Side-chain substitutions in a minibinder against a carboxymuconolactone decarboxylase-like protein

The site on this bacterial carboxymuconolactone decarboxylase-like domain-containing protein posed a problem of mixed chemistry. Its helices and loops placed aromatic and aliphatic side chains among polar and charged groups, so a binder had to cover nonpolar surface without stranding groups that need water or a hydrogen-bond partner.

Target sequence: MQENLKTPRIPLLSADEIAKIGAEAGIPPELQDRNIFRVLFQSPRVAKALQGLLYAQLFGSAFDGRLRELVIMRIGWQTNCEYEWVQHWYTALKAFGCTEQDLLEVRNWQASTHLGAAEKAVLAATDEVISTGTISDETWARCEQYLEGTEARLELVFAIATWQAVSLMLRSLKVPVEADTPSWPPDGRSPQDFAGGVGR

The starting binder had 78 residues in three helices: GWEEVEDAVIDKFVESIKEAAEVSGNEELFPKTTKFIKKYAKEFRKEVSKGDYSQEEIDELTELFIKSLRRIFGGMFS

Structure prediction before any mutation:
Amino acid sequence: MQENLKTPRIPLLSADEIAKIGAEAGIPPELQDRNIFRVLFQSPRVAKALQGLLYAQLFGSAFDGRLRELVIMRIGWQTNCEYEWVQHWYTALKAFGCTEQDLLEVRNWQASTHLGAAEKAVLAATDEVISTGTISDETWARCEQYLEGTEARLELVFAIATWQAVSLMLRSLKVPVEADTPSWPPDGRSPQDFAGGVGR
Amino acid sequence: GWEEVEDAVIDKFVESIKEAAEVSGNEELFPKTTKFIKKYAKEFRKEVSKGDYSQEEIDELTELFIKSLRRIFGGMFS
Repeated sequence: MQENLKTPRIPLLSADEIAKIGAEAGIPPELQDRNIFRVLFQSPRVAKALQGLLYAQLFGSAFDGRLRELVIMRIGWQTNCEYEWVQHWYTALKAFGCTEQDLLEVRNWQASTHLGAAEKAVLAATDEVISTGTISDETWARCEQYLEGTEARLELVFAIATWQAVSLMLRSLKVPVEADTPSWPPDGRSPQDFAGGVGR
Repeated sequence: GWEEVEDAVIDKFVESIKEAAEVSGNEELFPKTTKFIKKYAKEFRKEVSKGDYSQEEIDELTELFIKSLRRIFGGMFS
């Protein structure tokens, strides 16, 4: 049961409250109903700084947007963060050139015959940071093979660190997915369902 | 028709993104965001044009388009 994920530890701002703060913070009115904003912008100065960091990576980065979305999706999966998986499923698919097969196979990328060497390198780096807090020399060398230039390589690390922090905040604060949002797209199966033993 | 409604929704959303980018100090990123919105709108229009939809079905598709746009660009700010 996801009951504890429906009761955020910091109550959501009302629509009127987030509208006032959002105008100052640069949240488009059409996105102000996002529960992440309704929680985090109760500390508006810090939340605005985080939003700026996210926005800079999503649109101004040297790190390939498709690869970055696979990293974000893998973090959501590995940390069991439904909010992160849901929010980026549609963005990855519609805005950053991921296919549905790309995103589905993030769930078990090591077994994928669809994902290529570049994808597997950044996903390995992602898993290693989640599990050990760093990237091994072997995995780093593989990332360098596919990421040209210092800025792209730094931005891989920025993305892993940043979206882990986002995942930690969302889970620690129990930020719920918005109402009427499909759970764990596309099939409703969670990381726990995969850990439960049947591979469907 | 629904095309005029869709265009008005797109224009309003694009202006909201522009204003948000200006307020947040991210004006240089606005053109990329606008490009993605317009590309998605063009793809949606092609899918609606493929069918003989009743007005009720067009209204439902327009509502889904607005919801999808909010989802797609929710991840771009989170």

All structures and outcomes were model predictions, and experiments might show different effects on binding. Each candidate was compared with the parent sequence, the best design up to that point.

The first candidate changed binder Lys12, which grazed target Glu30, to Tyr, and binder Phe36, which rested on target Ala95, to Tyr. It ranked about level with the parent sequence and was set aside. Tyr12 lay against target Glu30 and Tyr36 additionally reached target Phe96, but the added contact brought no evident benefit.

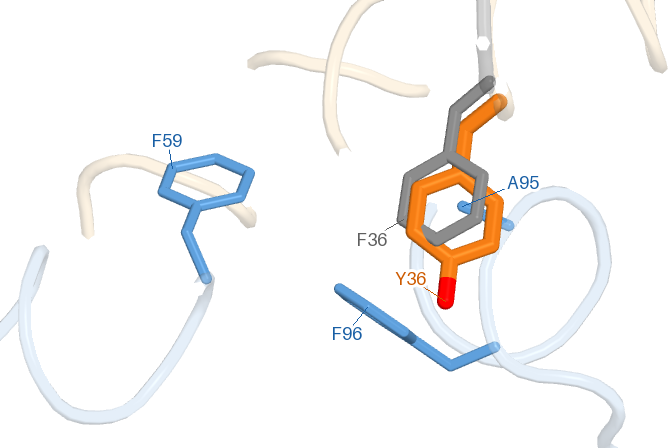
Binder Phe36 to Tyr beside target Phe59, Ala95 and Phe96, with the old side chain gray, the new one orange and target residues blue. Here and below, any dashes link polar atoms that lie close in one sampled model; the text goes by what most predictions agree on, which may be fewer bonds.

In helix 1, binder Glu19, which had no stable contact with the target, was changed to Lys. The substitution ranked higher and was carried forward. Lys19 only brushed target Gly26, while binder Phe77 gained contact with target Leu58. The charge reversal may have suited the neighborhood of target Glu30, although the contacts offered no clear explanation.

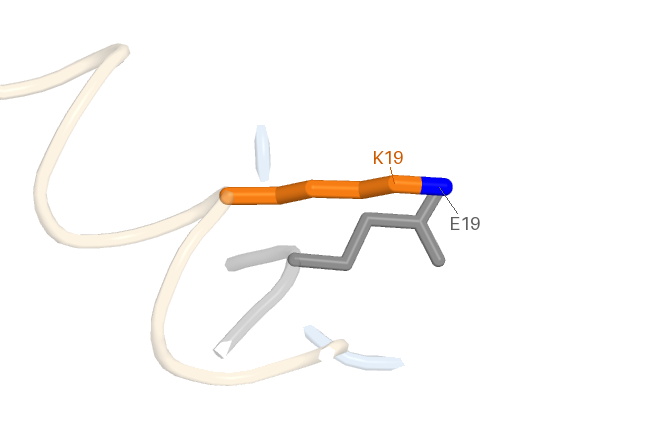
Binder Glu19 to Lys, with no target residue near enough to draw.

The next candidate combined Ala20 to Phe in helix 1 with Tyr40 to Gln in helix 2. The alanine had touched target Pro28, and the tyrosine had no regular partner. The pair ranked far higher, and both entered the parent sequence. Phe20 spanned target Pro28, Gln51 and Tyr55, and Gln40 met target Ala95. The ring plausibly filled space that a methyl group left open, but the separate contributions were not resolved.

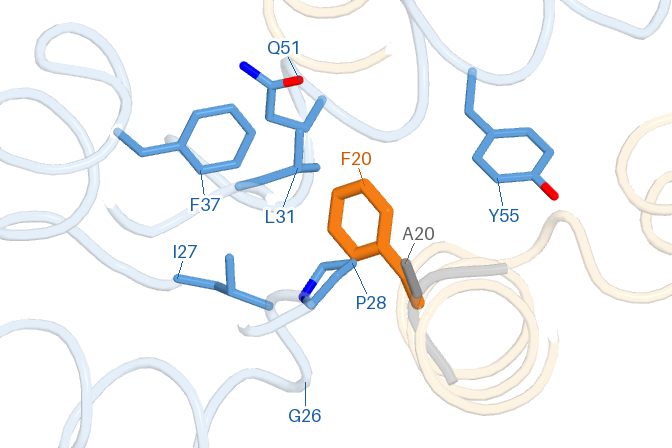
Binder Ala20 to Phe among target residues including Pro28, Gln51 and Tyr55.

Binder Phe30 to Asn was paired with Arg71 to Lys. Phe30 had lightly touched target Tyr55, while Arg71, in helix 3, lay on target Tyr90 near the like-charged Arg34 and made a backbone hydrogen bond to target Thr91. The calculation strongly disfavored this candidate. Asn30 formed hydrogen bonds with target Tyr55 and Phe59, but Lys71 kept only the Tyr90 contact, and binder Phe20 shifted off target Tyr55. Disturbed packing may have outweighed the new bonds.

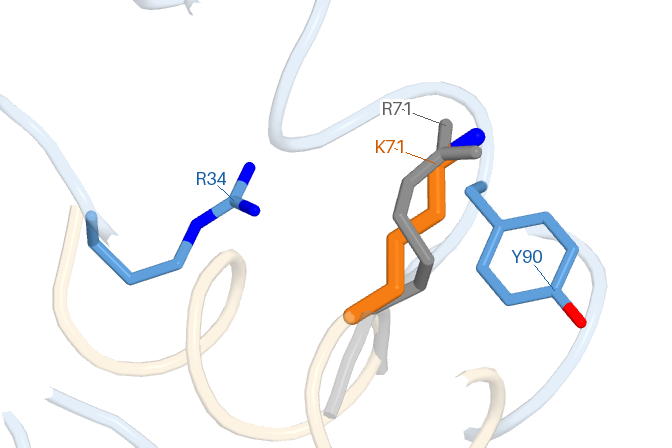
Binder Arg71 to Lys near target Arg34 and Tyr90.

Binder Glu6, in helix 1 and without lasting target contact, was changed to Leu. This was computed to be favorable and was retained. Leu6 also stayed off the target. Elsewhere, binder Leu29 gained target Ala56, and binder Phe36 lost target Phe59 and Phe96. These shifts did not explain the gain, which may have arisen within the binder.

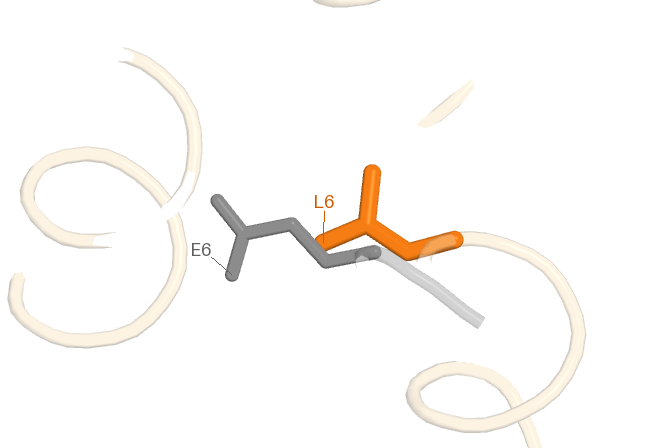
Binder Glu6 to Leu, with no target residue within drawing range.

Arg71 to Lys was then combined with Lys32 to Arg, at binder positions that lay on target Tyr90 and skimmed target Phe59, respectively. The ranking was essentially unchanged, and neither was kept. Lys71 stayed on Tyr90, and Arg32 hydrogen-bonded to the Phe59 backbone. Lysine thus seemed tolerable here, which cast suspicion on Phe30 to Asn in the earlier pair without isolating it.

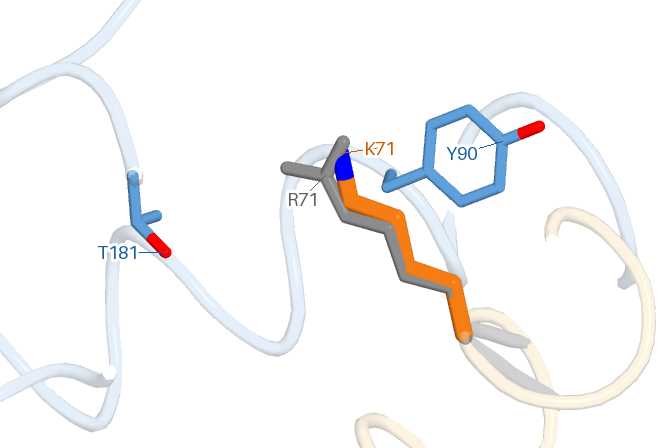
Binder Arg71 to Lys near target Tyr90 and Thr181.

Binder Phe36, resting on target Ala95, became Val, while binder Ser68, hydrogen-bonded to target Tyr90, became Ile. The candidate ranked lower. Val36 made only marginal contact with target Phe59 and Ala95, as did Ile68 with Tyr90. Either the shorter reach of valine or the missing serine hydroxyl could have been responsible.

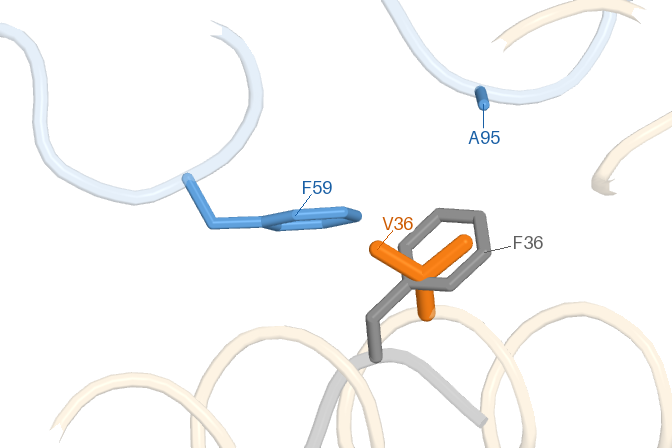
Binder Phe36 to Val beside target Phe59 and Ala95.

The binder's terminal Ser78 was changed to Leu. Serine had nestled against target Tyr83 and Gln87, with its backbone hydrogen-bonded to target His88 and Trp163. Leucine ranked far worse. It preserved those bonds and the Gln87 contact but left Tyr83 for target Ile36 and Phe37, and binder Ser68 and Phe73 lost their partners. The larger side chain probably unsettled the fit of helix 3.

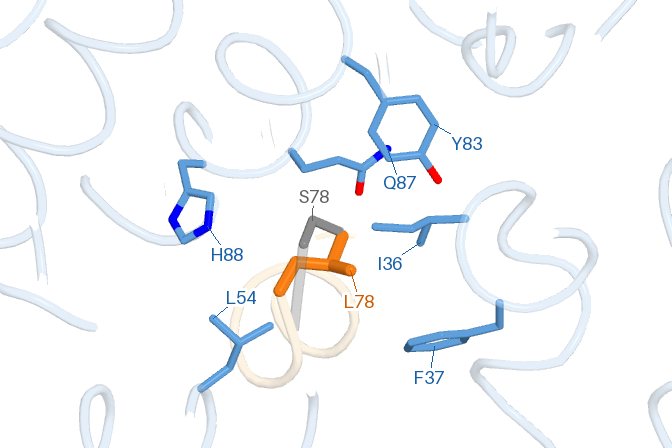
Binder Ser78 to Leu among target residues including Ile36, Phe37, Tyr83 and Gln87.

Thr33 to Val altered a binder residue in helix 2 that touched target Tyr55 and Phe59 and hydrogen-bonded to the former. It was computed to be unfavorable. Valine still touched both rings but could not form the bond. Because the two side chains are similar in shape, the hydroxyl was the likely difference.

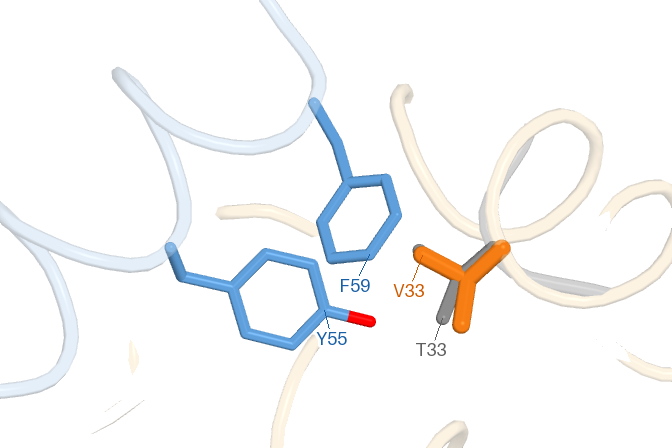
Binder Thr33 to Val against target Tyr55 and Phe59.

Another candidate changed binder Ser78 to Asp, replacing the residue that adjoined target Tyr83 and Gln87 and bonded to target His88 and Trp163. It ranked far lower. Aspartate kept the packing but lost the backbone hydrogen bonds. An extra negative charge beside the chain's terminal carboxylate, and near target Glu84, was probably hard to accommodate.

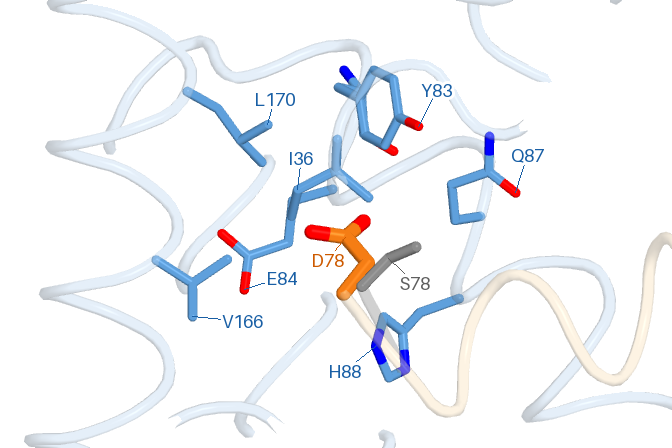
Binder Ser78 to Asp among target residues including Tyr83, Glu84, Gln87 and His88.

In helix 2, binder Asn26, which hydrogen-bonded to the backbone of target Gly52 and touched target Tyr55 and Ala56, was changed to Phe. The calculation disfavored it. Phe26 lay on Gly52 and Ala56 without the bond, and binder Leu29 lost Ala56. Both lost polarity and added bulk were plausible causes.

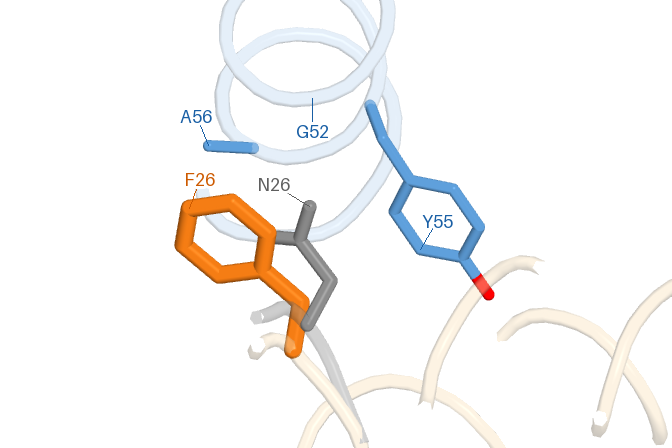
Binder Asn26 to Phe beside target Gly52, Tyr55 and Ala56.

Binder Phe77, at the end of helix 3, was changed to Val. It had sat among target Leu31, Phe37, Gln51, Leu54, Tyr55 and Leu58, with a backbone hydrogen bond to Gln51. The substitution was computed to be highly unfavorable. Valine reached only target Ile36, Phe37 and Gln51 and lost the bond, apparently leaving much of a hydrophobic pocket unfilled.

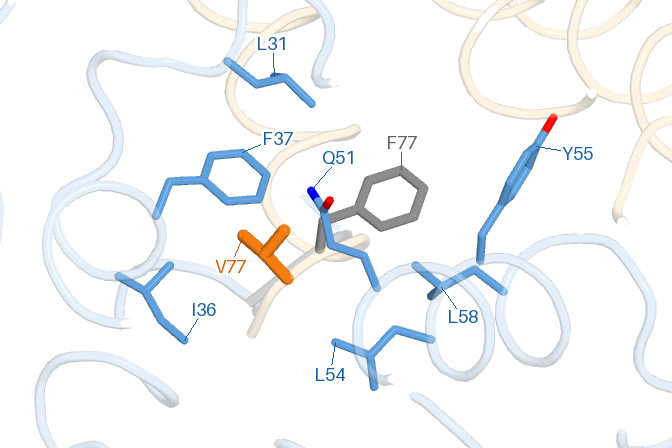
Binder Phe77 to Val among target residues including Leu31, Phe37, Leu54, Tyr55 and Leu58.

Phe20 to His exchanged the binder ring that lay across target Pro28, Gln51 and Tyr55. This candidate ranked far worse. Histidine kept those neighbors and even added a hydrogen bond to Gln51, though some packing elsewhere was lost. Its smaller, more polar ring costs more to remove from water, suggesting that the position needed hydrophobic bulk.

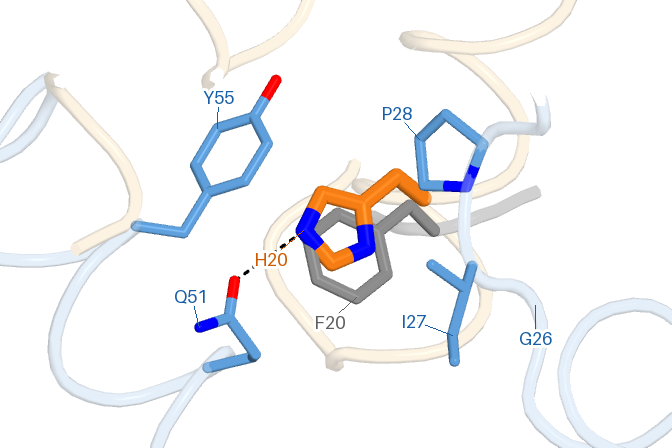
Binder Phe20 to His among target residues including Pro28, Gln51 and Tyr55.

Binder Thr33, the hydrogen-bond partner of target Tyr55 and a neighbor of target Phe59, was next changed to Ala. It ranked below the parent sequence. Like valine, alanine touched both rings without the side-chain bond, strengthening the inference that the hydroxyl mattered.

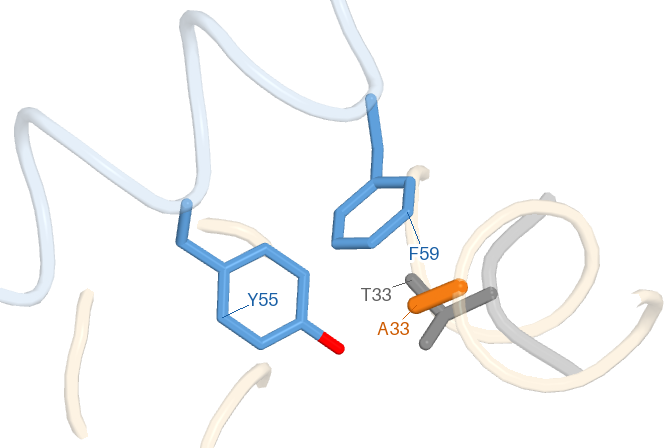
Binder Thr33 to Ala against target Tyr55 and Phe59.

Binder Phe77 to Tyr and Ser78 to Pro were made together. The phenylalanine had filled the pocket around target Leu54 and Leu58, and the serine had bonded to target His88 and Trp163. The pair was heavily disfavored by the calculation. Tyr77 touched only target Ile36 and Phe37, while Pro78 met target Ile36 and Tyr83 and lost the Trp163 bond. A hydroxyl unsuited to the nonpolar pocket, proline's constrained backbone, or both could have accounted for this.

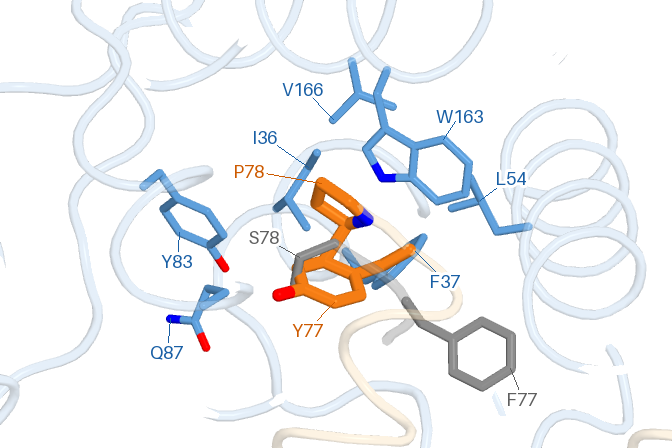
Binder Phe77 to Tyr and Ser78 to Pro among target residues including Ile36, Phe37, Tyr83 and Trp163.

In helix 3, binder Phe73, which leaned on target Phe59, was changed to Leu. The result ranked lower. Leucine lost Phe59 and merely grazed target Leu31, and binder Ser68 and Ile72 lost contact with target Tyr90. The aromatic ring's reach may have helped seat this helix.

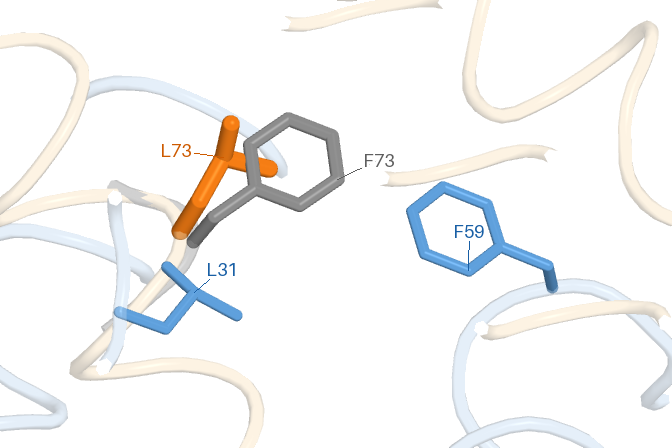
Binder Phe73 to Leu near target Leu31 and Phe59.

Asn26 to His replaced the binder amide that bonded to target Gly52 beside target Tyr55 and Ala56. It was computed to be unfavorable. Histidine retained the bond and those contacts, yet binder Leu29 again lost Ala56, as it had with Phe26. The hydrogen bond alone therefore seemed insufficient, and either ring may have crowded this spot.

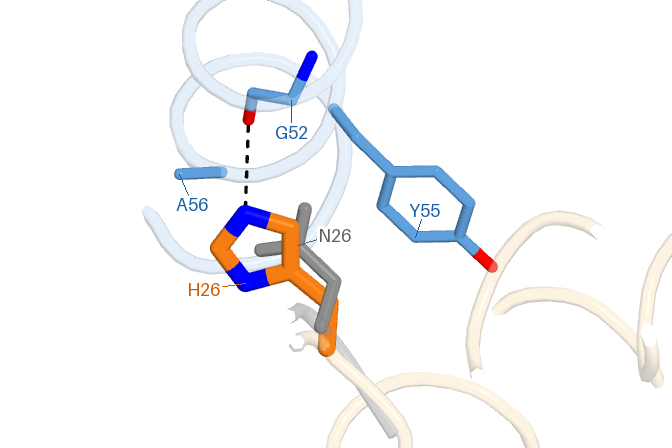
Binder Asn26 to His beside target Gly52, Tyr55 and Ala56.

Binder Ile17, in contact with target Tyr55, was changed to Arg, and binder Arg71, on target Tyr90, to Leu. The combination ranked worse. Leu71 stayed on Tyr90, while Arg17 left Tyr55 for target Pro28 and a salt bridge with target Glu30. Binder Ser16 lost those same partners, so the arginine may have displaced existing interactions, although neither substitution was tested alone.

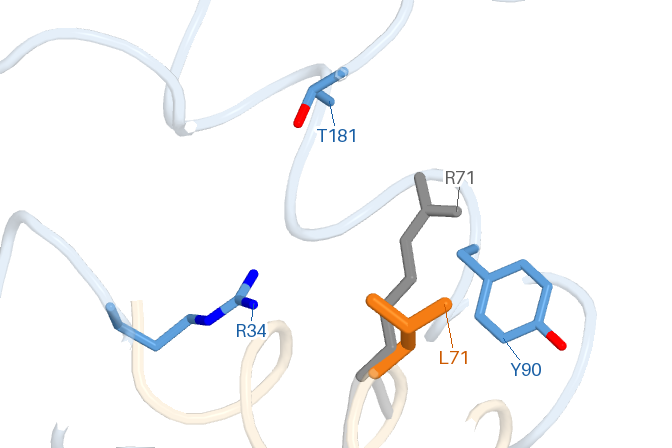
Binder Arg71 to Leu near target Arg34, Tyr90 and Thr181.

The best design carried Glu6 to Leu, Glu19 to Lys, Ala20 to Phe and Tyr40 to Gln. It ranked far higher than the starting binder, and its interface was predicted with confidence.

Final sequence: GWEEVLDAVIDKFVESIKKFAEVSGNEELFPKTTKFIKKQAKEFRKEVSKGDYSQEEIDELTELFIKSLRRIFGGMFS

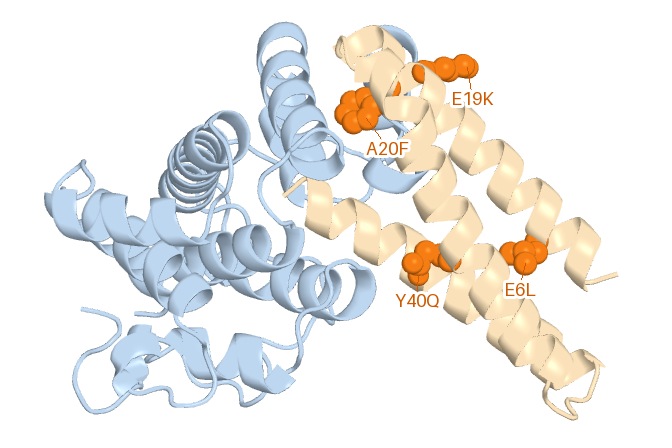
The final complex, with the target pale blue, the binder pale orange and side chains that differ from the start shown as orange spheres.

Overall, the predictions favored a binder with nonpolar aromatic rings at the center of the interface: Phe20 across target Pro28, Gln51 and Tyr55, Phe77 in the pocket lined by target Leu31, Phe37, Leu54 and Leu58, and, less critically, Phe73 on target Phe59. Around these they favored compact polar binder residues, with Asn26 bonded to target Gly52, Thr33 to target Tyr55, and the backbone of Ser78 to target His88 and Trp163. The changes to avoid, by the same predictions, were smaller or more polar replacements for those phenylalanines, a ring at binder position 26, loss of the hydroxyl at 33, and bulk or negative charge at 78.